# Nanobody recognition of a Neisseriaceae acetyltransferase

The target was a GNAT-family acetyltransferase from Neisseriaceae.

Target sequence: MHTVTYHPEQQKFTARHNGSESGFLTYQIRGDNTWNIDHTVVHPEFRGQGLAKVLVDAAIAEAETKQIKLTATCSYADKILQRKK

Starting nanobody, numbered sequentially along the chain: EVQLVESGGGLVQPGGSLRLSCAASGFTIDKYTIIGWVRRAPGKGEELVARIELYFDYTSYADSVKGRFTISADISKNTAYLQMNSLRVEDTAVYYCAKGESADDDGDFEPDYWGQGTLVTVSS

Folding the sequences together gives this model.
Amino acid sequence: MHTVTYHPEQQKFTARHNGSESGFLTYQIRGDNTWNIDHTVVHPEFRGQGLAKVLVDAAIAEAETKQIKLTATCSYADKILQRKK
Amino acid sequence: EVQLVESGGGLVQPGGSLRLSCAASGFTIDKYTIIGWVRRAPGKGEELVARIELYFDYTSYADSVKGRFTISADISKNTAYLQMNSLRVEDTAVYYCAKGESADDDGDFEPDYWGQGTLVTVSS
């Protein structure tokens, strides 16, 4: 089971499996306080399990809680954001 | 403007070596970057020959080049490299450097920017 942890000081979400990092997502804060997802990466051993979507969904939930607009330059995250309209 | 500029291609004899460079501009190669080298030869499709995922210290190679090619990156020079040793005629191709950020859930390298390519010809 992957555990997702939010690190606001690093603008990063990490996923871990049995203590080992299994993936991460980073975002940058733009001048208008928009968050832009610039990286979504899954460790090779854990690909094919939906972990990248779990990371993007965590960022979406955090941005919604803070009423912050979320965009993405990372192609995977952008695809997910466009699907949710 | 994001650009990837390959260099180091040329004509080399079988058994020889070449080092390809991929100079990045408009973005910074960092530990969150994934860089791949893809080659295309006449009559063959694209082949991902090497990729480096700096965050996890992960490199992977196509079976056809394993043990002969080495991918690396120098963050301080914003440049990635492909060292090609023991070259064979079948390594003749245009080699493209490509950048991606996410290895999605399928494990595919999904580049969002490509270089223009550098020709490598291995011939007697």
């Amino acid at each position: 089971m992957h555990t997702v942890t939010y690190h606001p000081e690093q603008q990063k979400f990490t996923a871990r499996h049995n203590g080992s990092e299994s993936g991460f997502l980073t975002y940058q804060i733009r001048g208008d306080n928009t968050w832009n997802i610039d990286h979504t990466v899954v460790h090779p051993e854990f690909r094919g399990q939906g972990l990248a979507k779990v990371l993007v969904d965590a960022a979406i939930a955090e941005a919604e809680t803070k009423q912050i607009k979320l965009t993405a330059t990372c192609s995977y995250a952008d695809k997910i954001l466009q699907r949710k309209k | 403007e994001v650009q990837l500029v390959e260099s180091g291609g040329g004509l080399v004899q079988p058994g020889g070596s070449l080092r390809l460079s991929c100079a990045a501009s408009g973005f910074t190669i960092d530990k969150y970057t994934i860089i791949g080298w893809v080659r295309r030869a006449p009559g063959k499709g694209e082949e991902l020959v090497a990729r480096i995922e700096l965050y996890f210290d992960y490199t992977s190679y196509a079976d056809s080049v394993k043990g002969r090619f080495t991918i690396s990156a120098d963050i301080s020079k914003n440049t990635a490299y492909l060292q090609m040793n023991s070259l064979r005629v079948e390594d003749t191709a245009v080699y493209y450097c490509a950048k991606g950020e996410s290895a999605d859930d399928d494990g595919d390298f999904e580049p969002d920017y490509w270089g223009q390519g550098t020709l490598v010809t291995v011939s007697s």

All structures and binding effects described here were predicted by computation, and none was measured.

## Y32E, Y55P and S102D

Relative to the starting design, which served as the reference, Y32E, Y55P and S102D were predicted to disfavor complex formation. The binder's Tyr32 had rested against target Phe24, Thr26 and His39, while its Tyr55 had hydrogen-bonded to target Lys12 and Glu21, and its Ser102 to the backbone of target Thr40. The candidate could not be placed reliably on the target and was dropped, with no single change identifiable as the cause.

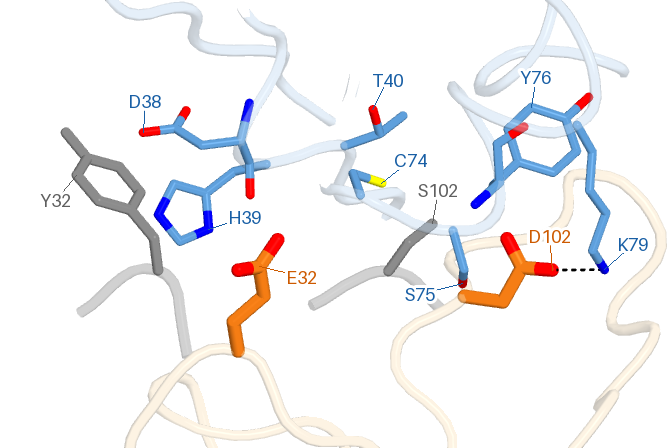
S102D and Y32E are shown near target His39, Thr40 and Cys74, with old side chains gray, new ones orange and target residues blue. Only one of the repeated predictions is pictured each time, with dashes for its possible hydrogen bonds; the discussion ignores those that don't recur across predictions.

## Y55D, A103V and D105K

Under Y55D, A103V and D105K, predicted affinity moved downward, and the reference stood. The binder's Ala103 had touched target Arg47, and its Asp105 had hydrogen-bonded to the backbone of target Leu51 and Ala52. No dependable pose emerged, but lysine cannot accept hydrogen bonds as a carboxylate does, and Y55D removed a ring that had lain against target Phe24.

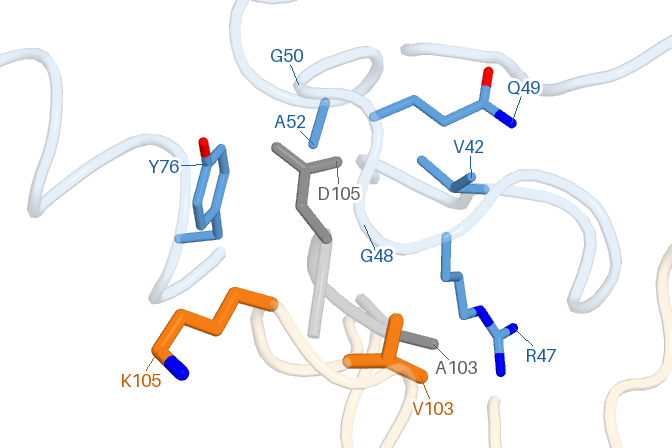
D105K and A103V are overlaid on the reference pose near target Arg47, Gly48 and Ala52.

## Y55W, F56T and G107D

Modelled binding worsened with Y55W, F56T and G107D, which were discarded. Binder Phe56 had sat among target Glu21, Phe24, Val41 and His43, whereas binder Gly107 had only grazed target Arg47. The new geometry was uncertain, although disturbing the adjacent rings of binder Tyr55 and Phe56 was a plausible cost.

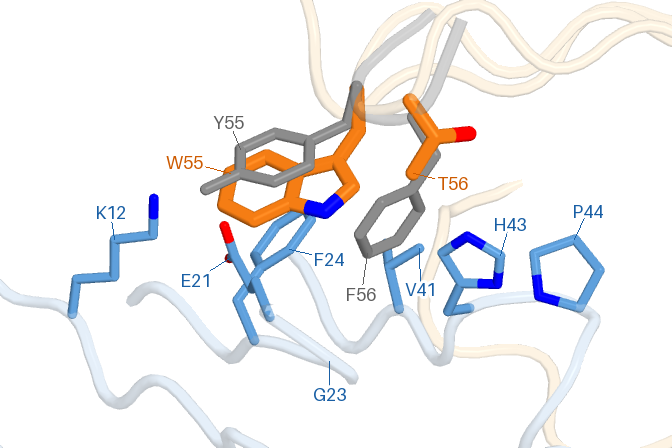
Y55W and F56T are laid onto the reference pose beside target Lys12, Glu21, Phe24 and His43.

## F56I

The F56I variant reduced predicted binding and was not kept. Isoleucine preserved hydrophobicity, but replaced the flat ring that had met target Phe24, Val41 and His43 with a shorter, branched group. Shape or reach therefore seemed to matter, though the model gave no trustworthy pose to confirm it.

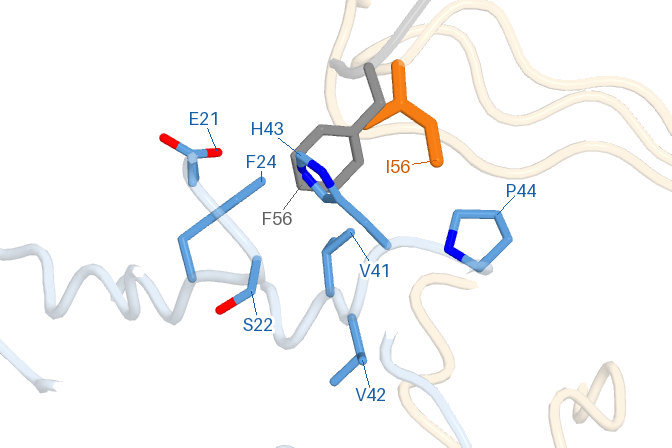
F56I is shown with target Phe24, Val41 and His43.

## Y32L, F56N and S102Y

Owing to Y32L, F56N and S102Y, the computed complex weakened, leaving the reference in place. The binder lost two rings that had contacted target Phe24 and gained a bulky one where serine had bonded to the backbone of target Thr40. Either lost packing or crowding could have contributed, but the candidate's placement was unresolved.

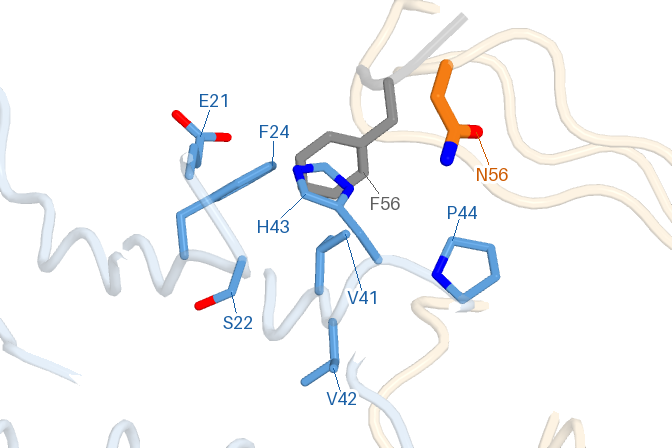
F56N is shown among target Glu21, Phe24 and Val41.

## Y55F

Introducing Y55F gave looser predicted binding, so tyrosine stayed. The change removed only the hydroxyl through which binder Tyr55 could hydrogen-bond to target Lys12 and Glu21. Although the new contacts could not be established, the result suggested that the ring alone was insufficient.

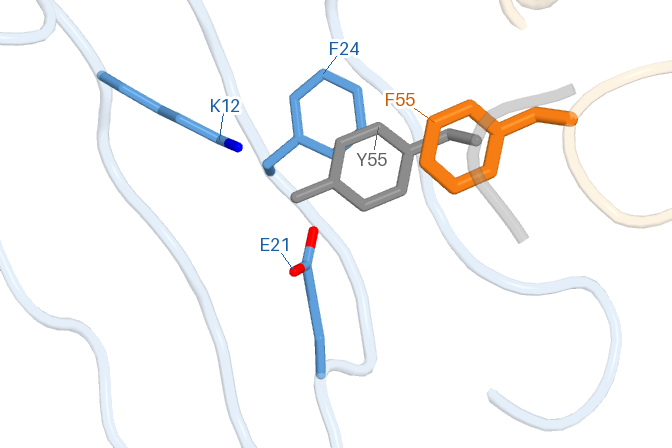
Y55F is shown beside target Lys12, Glu21 and Phe24.

## D57G, S102D and A103L

Compared with the reference, D57G, S102D and A103L appeared to disfavor the modelled complex and were set aside. Binder Asp57 had made no persistent contact, while binder Ser102 and Ala103 had met target Thr40 and Arg47, respectively. Larger side chains may have fitted poorly in this part of CDR3, the binder's third recognition loop, but no reliable structure showed it.

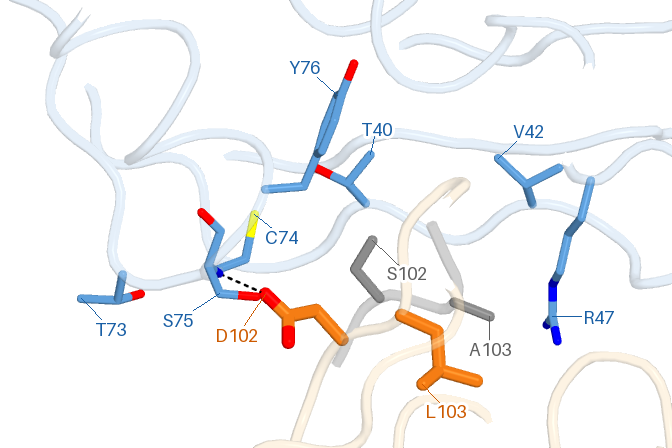
S102D and A103L are shown near target Thr40, Val42 and Arg47.

## D30F, E53L and A103D

Under D30F, E53L and A103D, predicted affinity hardly moved, and the reference was retained. Binder position 30 had no lasting contact in either form. E53L exchanged a salt bridge to target Arg47 for packing against target Pro44, and the binder's new Asp103 lay against target Thr40 and Tyr76 instead of Arg47.

Elsewhere, binder Phe56 traded target Val41 for Ser22, and binder Asp105 lost its hold on target Ala52. Gains and losses may have balanced, and the salt bridge seemed dispensable in this combination.

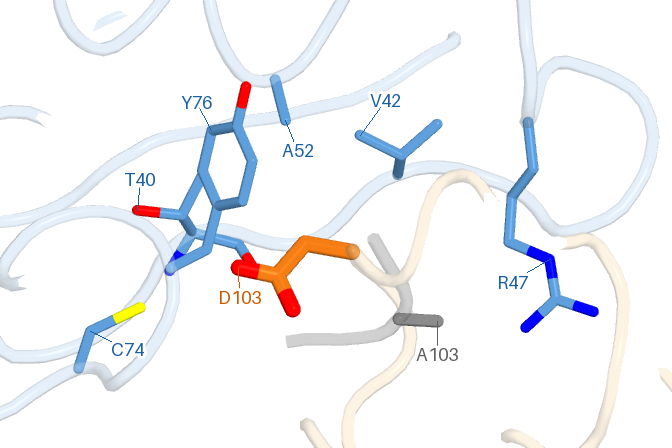
A103D is shown with target Thr40, Arg47 and Tyr76.

## F56Q

Predicted binding worsened with F56Q, and the change was dropped. Glutamine offered a flexible, polar amide where the binder's ring had covered target Phe24 and Val41. It probably matched that nonpolar surface less well, though its position remained in doubt.

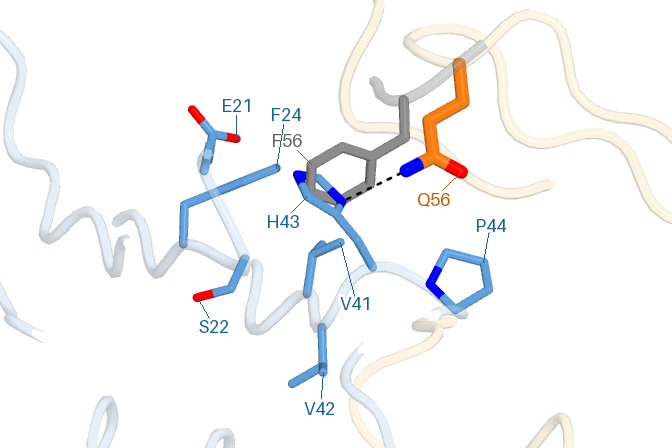
F56Q is shown near target Phe24, Val41 and His43.

## E53N, Y58H and G107A

The candidate with E53N, Y58H and G107A reduced computed binding and was not carried forward. It removed the charge that had paired with target Arg47, shrank the ring against target Pro44 and added a methyl group to a CDR3 glycine. Without a credible pose, the contacts could not explain which change mattered.

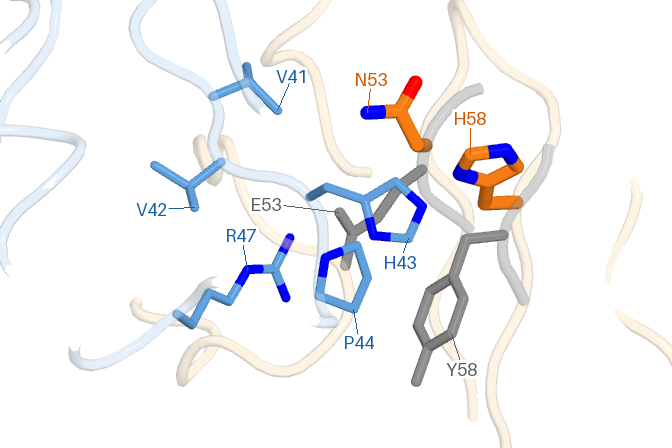
E53N and Y58H are superimposed on the reference pose near target Pro44 and Arg47.

## F56R

With F56R, the predicted complex weakened, and phenylalanine was retained. Arginine might in principle have paired with target Glu21, which the ring had touched, but no well-defined binding mode appeared. Placing a charge against target Phe24 and Val41 was probably a poor substitute for aromatic packing.

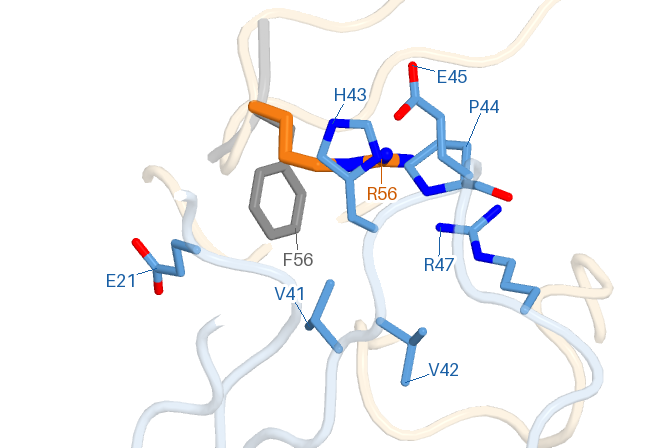
F56R is overlaid on the reference pose beside target Glu21, Val41 and His43.

## D105E

Introducing D105E left predicted binding about steady, so the reference did not change. Like aspartate, binder Glu105 made a main-chain hydrogen bond with target Gly48 and lay against Gly50 and Ala52. Its side chain bonded to the target backbone at Gly48, Gly50 and Ala52 rather than Leu51 and Ala52, and the residue also reached target Tyr76. Either carboxylate apparently suited this stretch of backbone.

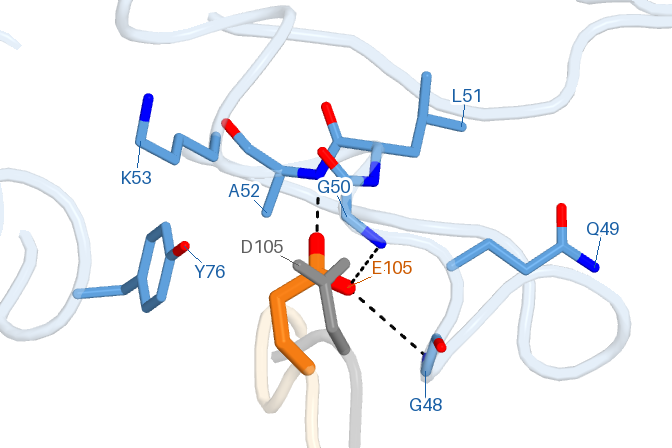
D105E is shown with target Gly48, Gly50, Ala52 and Tyr76.

## Y55D

Relative to the reference, Y55D alone was predicted to disfavor complex formation and was discarded. Aspartate lacked the ring that had met target Phe24 and the reach that had allowed hydrogen bonds to target Lys12 and Glu21. Repulsion from that glutamate was also possible, although the pose was too uncertain to tell.

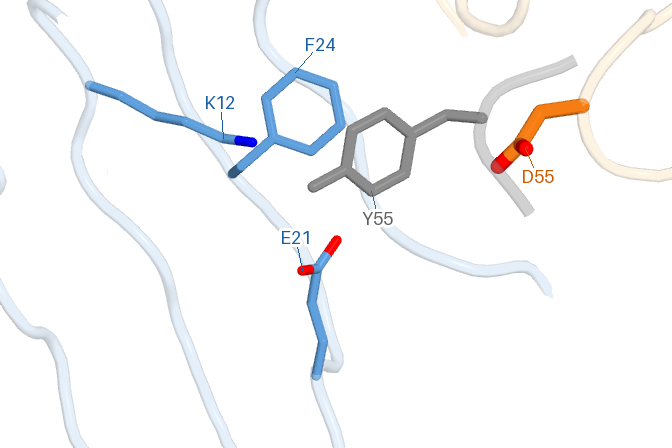
Y55D is shown near target Lys12, Glu21 and Phe24.

## Y32F, F56R and G107P

Under Y32F, F56R and G107P, expected affinity fell, and none was kept. The model did not settle on a bound arrangement. F56R had already been unfavorable alone and may have sufficed, so the effects of removing the hydroxyl of binder Tyr32 and stiffening CDR3 with proline remained unknown.

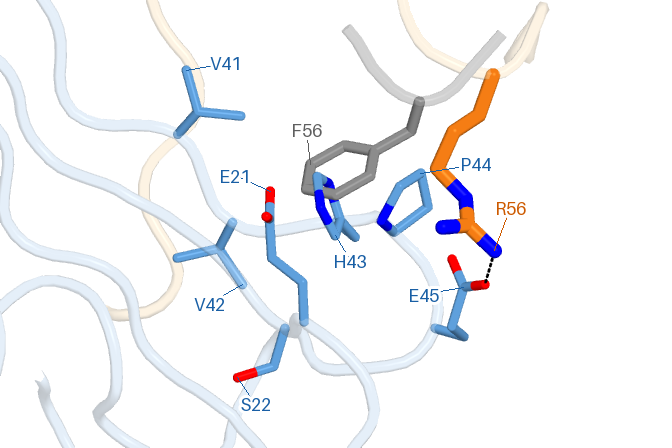
F56R is shown among target Glu21, Val41, His43 and Glu45.

## D104Y

Predicted binding improved with D104Y, and this candidate became the reference. Binder Asp104 had packed only against target Tyr76, whereas tyrosine spanned both Tyr76 and Ala52. A broad aromatic side chain plausibly covered these helical residues better than a short, charged one.

The surrounding contacts also shifted. The backbone of binder Glu101 bonded to target His39, binder Ala103 formed a main-chain hydrogen bond with target Thr40, and binder Phe56 reached target Gly23. Binder Asp105 gave up its hydrogen bonds to target Gly48 and Ala52 and its packing against Gly50, so the gain may partly have reflected a reseating of CDR3.

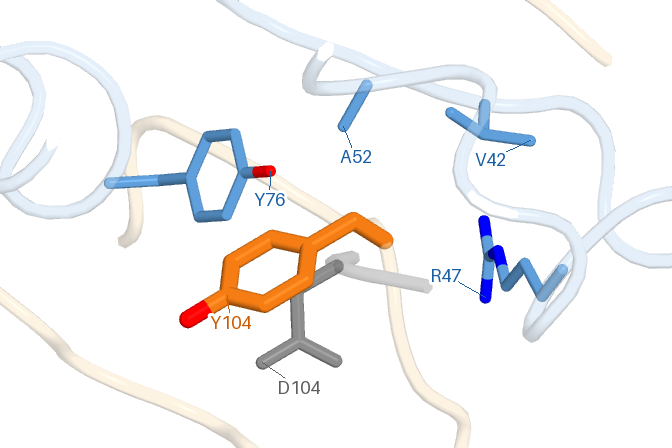
D104Y is shown with target Val42, Arg47, Ala52 and Tyr76.

## S102A

The S102A variant sharply reduced predicted binding relative to the new reference, and serine was retained. Binder Ser102 had only brushed target Thr40, Val41 and Cys74, and alanine settled against Val41, so local contacts did not explain the size of the loss.

Farther away, binder Tyr32 lost target Thr26 and binder Phe56 lost target Gly23 and Phe24, although binder Asp105 gained packing against target Gly50 and Ala52. The serine hydroxyl may have supported a loop conformation that let the rest of the binder sit closely.

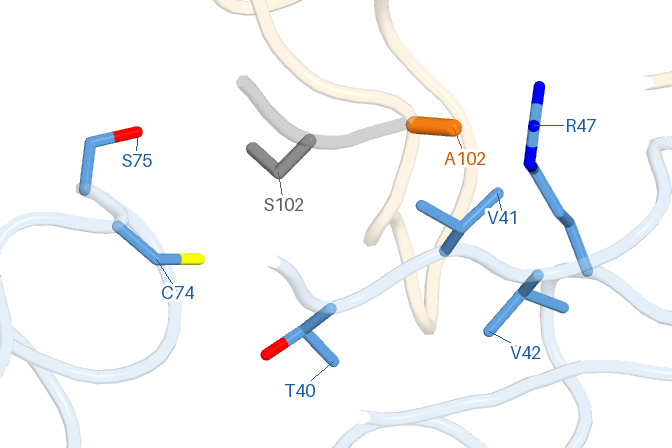
S102A is shown near target Thr40, Val41 and Cys74.

## Y58F, G100A and D112V

Owing to Y58F, G100A and D112V, the modelled complex strengthened greatly, and all three joined D104Y in the reference. Binder Phe58 lay against target Pro44 as tyrosine had. Binder position 100 still made no consistent contact, and binder Val112 just grazed target Thr73, where aspartate had had no stable partner.

The clearer gains lay elsewhere. Binder Phe56 reached target Val42, binder Ser102 bonded to the backbone of target Ser75, and binder Glu101 exchanged its backbone bond to target His39 for main-chain pairing with Thr40. An indirect effect on loop shape seemed plausible, but no individual change could be credited.

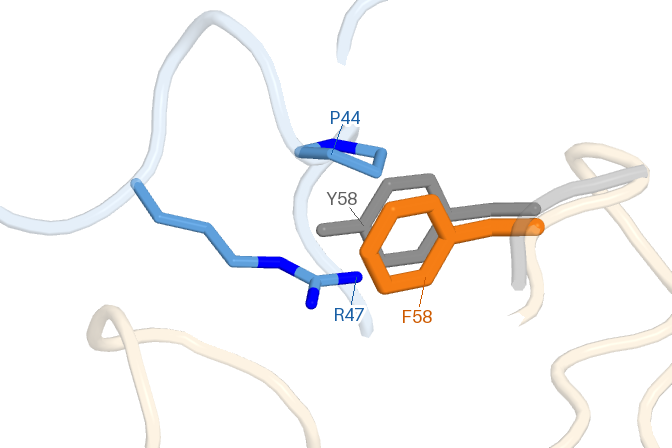
Y58F is shown beside target Pro44 and Arg47.

## Y55F in the updated reference

Introducing Y55F into this reference gave looser predicted binding, and it was not adopted. The ring still met target Glu21 and Phe24, but the hydrogen bonds to Lys12 and Glu21 disappeared, along with packing against Lys12. Binder Glu101 also lost its packing against target His39, and binder Ser102 its bond to the backbone of target Ser75.

Binder Ile34 gained contact with target Val41, and binder Lys31 no longer lay near the like-charged target Lys12, but these apparently did not compensate. The hydroxyl was thus favored in both backgrounds.

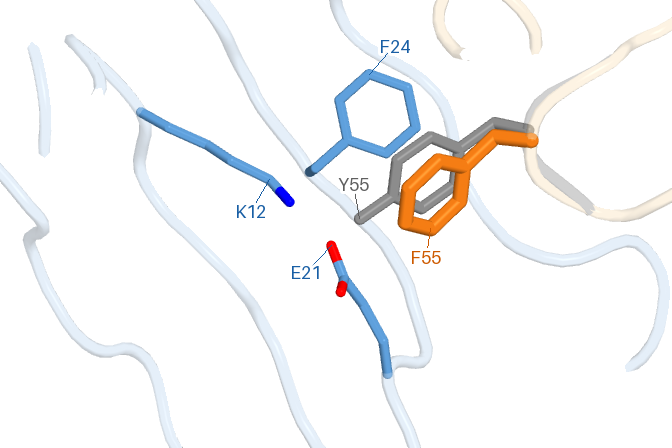
Y55F is shown with target Lys12, Glu21 and Phe24.

## Y104D

Against the reference, the reversion Y104D was predicted to disfavor complex formation, so tyrosine remained. By this stage, binder Tyr104 had lain against target Ala52 and Tyr76, hydrogen-bonded to Lys79 and paired its backbone with Gly48. Aspartate kept only the contact with Tyr76.

Binder Asp105 regained bonds to the target backbone, at Gly50 and Leu51, but binder Ser102 lost those at Ser75 and Tyr76, and binder Glu101 lost its packing against target His39. This supported the inference that the tyrosine both covered target surface and helped position CDR3.

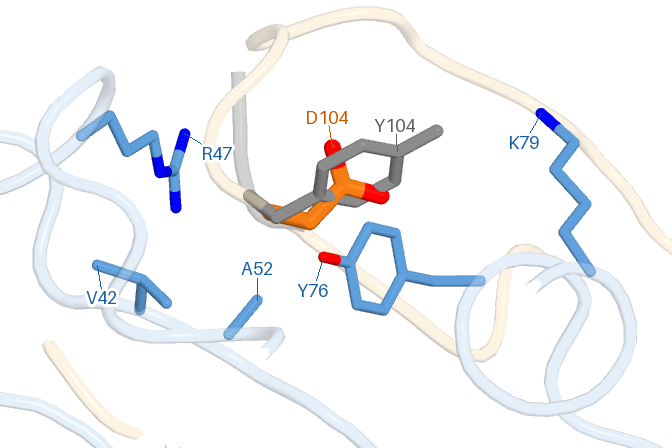
Y104D is shown near target Ala52, Tyr76 and Lys79.

## The design with Y58F, G100A, D104Y and D112V

The best design overall carried Y58F, G100A, D104Y and D112V. It was predicted to bind far better than the starting nanobody, although confidence in its modelled interface was only moderate.

Final sequence: EVQLVESGGGLVQPGGSLRLSCAASGFTIDKYTIIGWVRRAPGKGEELVARIELYFDFTSYADSVKGRFTISADISKNTAYLQMNSLRVEDTAVYYCAKAESAYDDGDFEPVYWGQGTLVTVSS

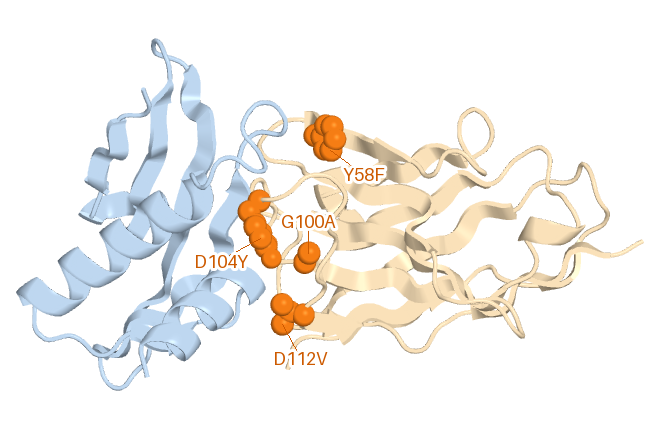
The whole final complex is shown with the target pale blue, the binder pale orange and the side chains that differ from the start as orange spheres.

## What the predictions favored

The predictions favored aromatic binder residues against the target strands around Phe24 and Val41. Binder position 55 did best with tyrosine, whose ring packed while its hydroxyl reached target Lys12 and Glu21. Position 56 favored phenylalanine over isoleucine, glutamine or arginine. Binder Tyr32 and Phe58 extended this surface toward target His39 and Pro44, respectively, though neither position was varied alone.

In the binder's CDR3, the predictions favored a small hydroxyl-bearing serine at 102, which bonded to target Ser75 and Tyr76, and tyrosine at 104, against target Ala52, Tyr76 and Lys79. Binder Glu101 and Ala103 paired their backbones with the target strand at Thr40, and binder Glu110 formed a salt bridge with target Lys79. The binder's Phe58, Ala100 and Val112 were supported only as a set, while position 105 accepted either acidic residue in the starting background.

On these predictions, the changes to avoid in the binder were removing the ring at 56 or 104 and removing the hydroxyl at 55 or 102.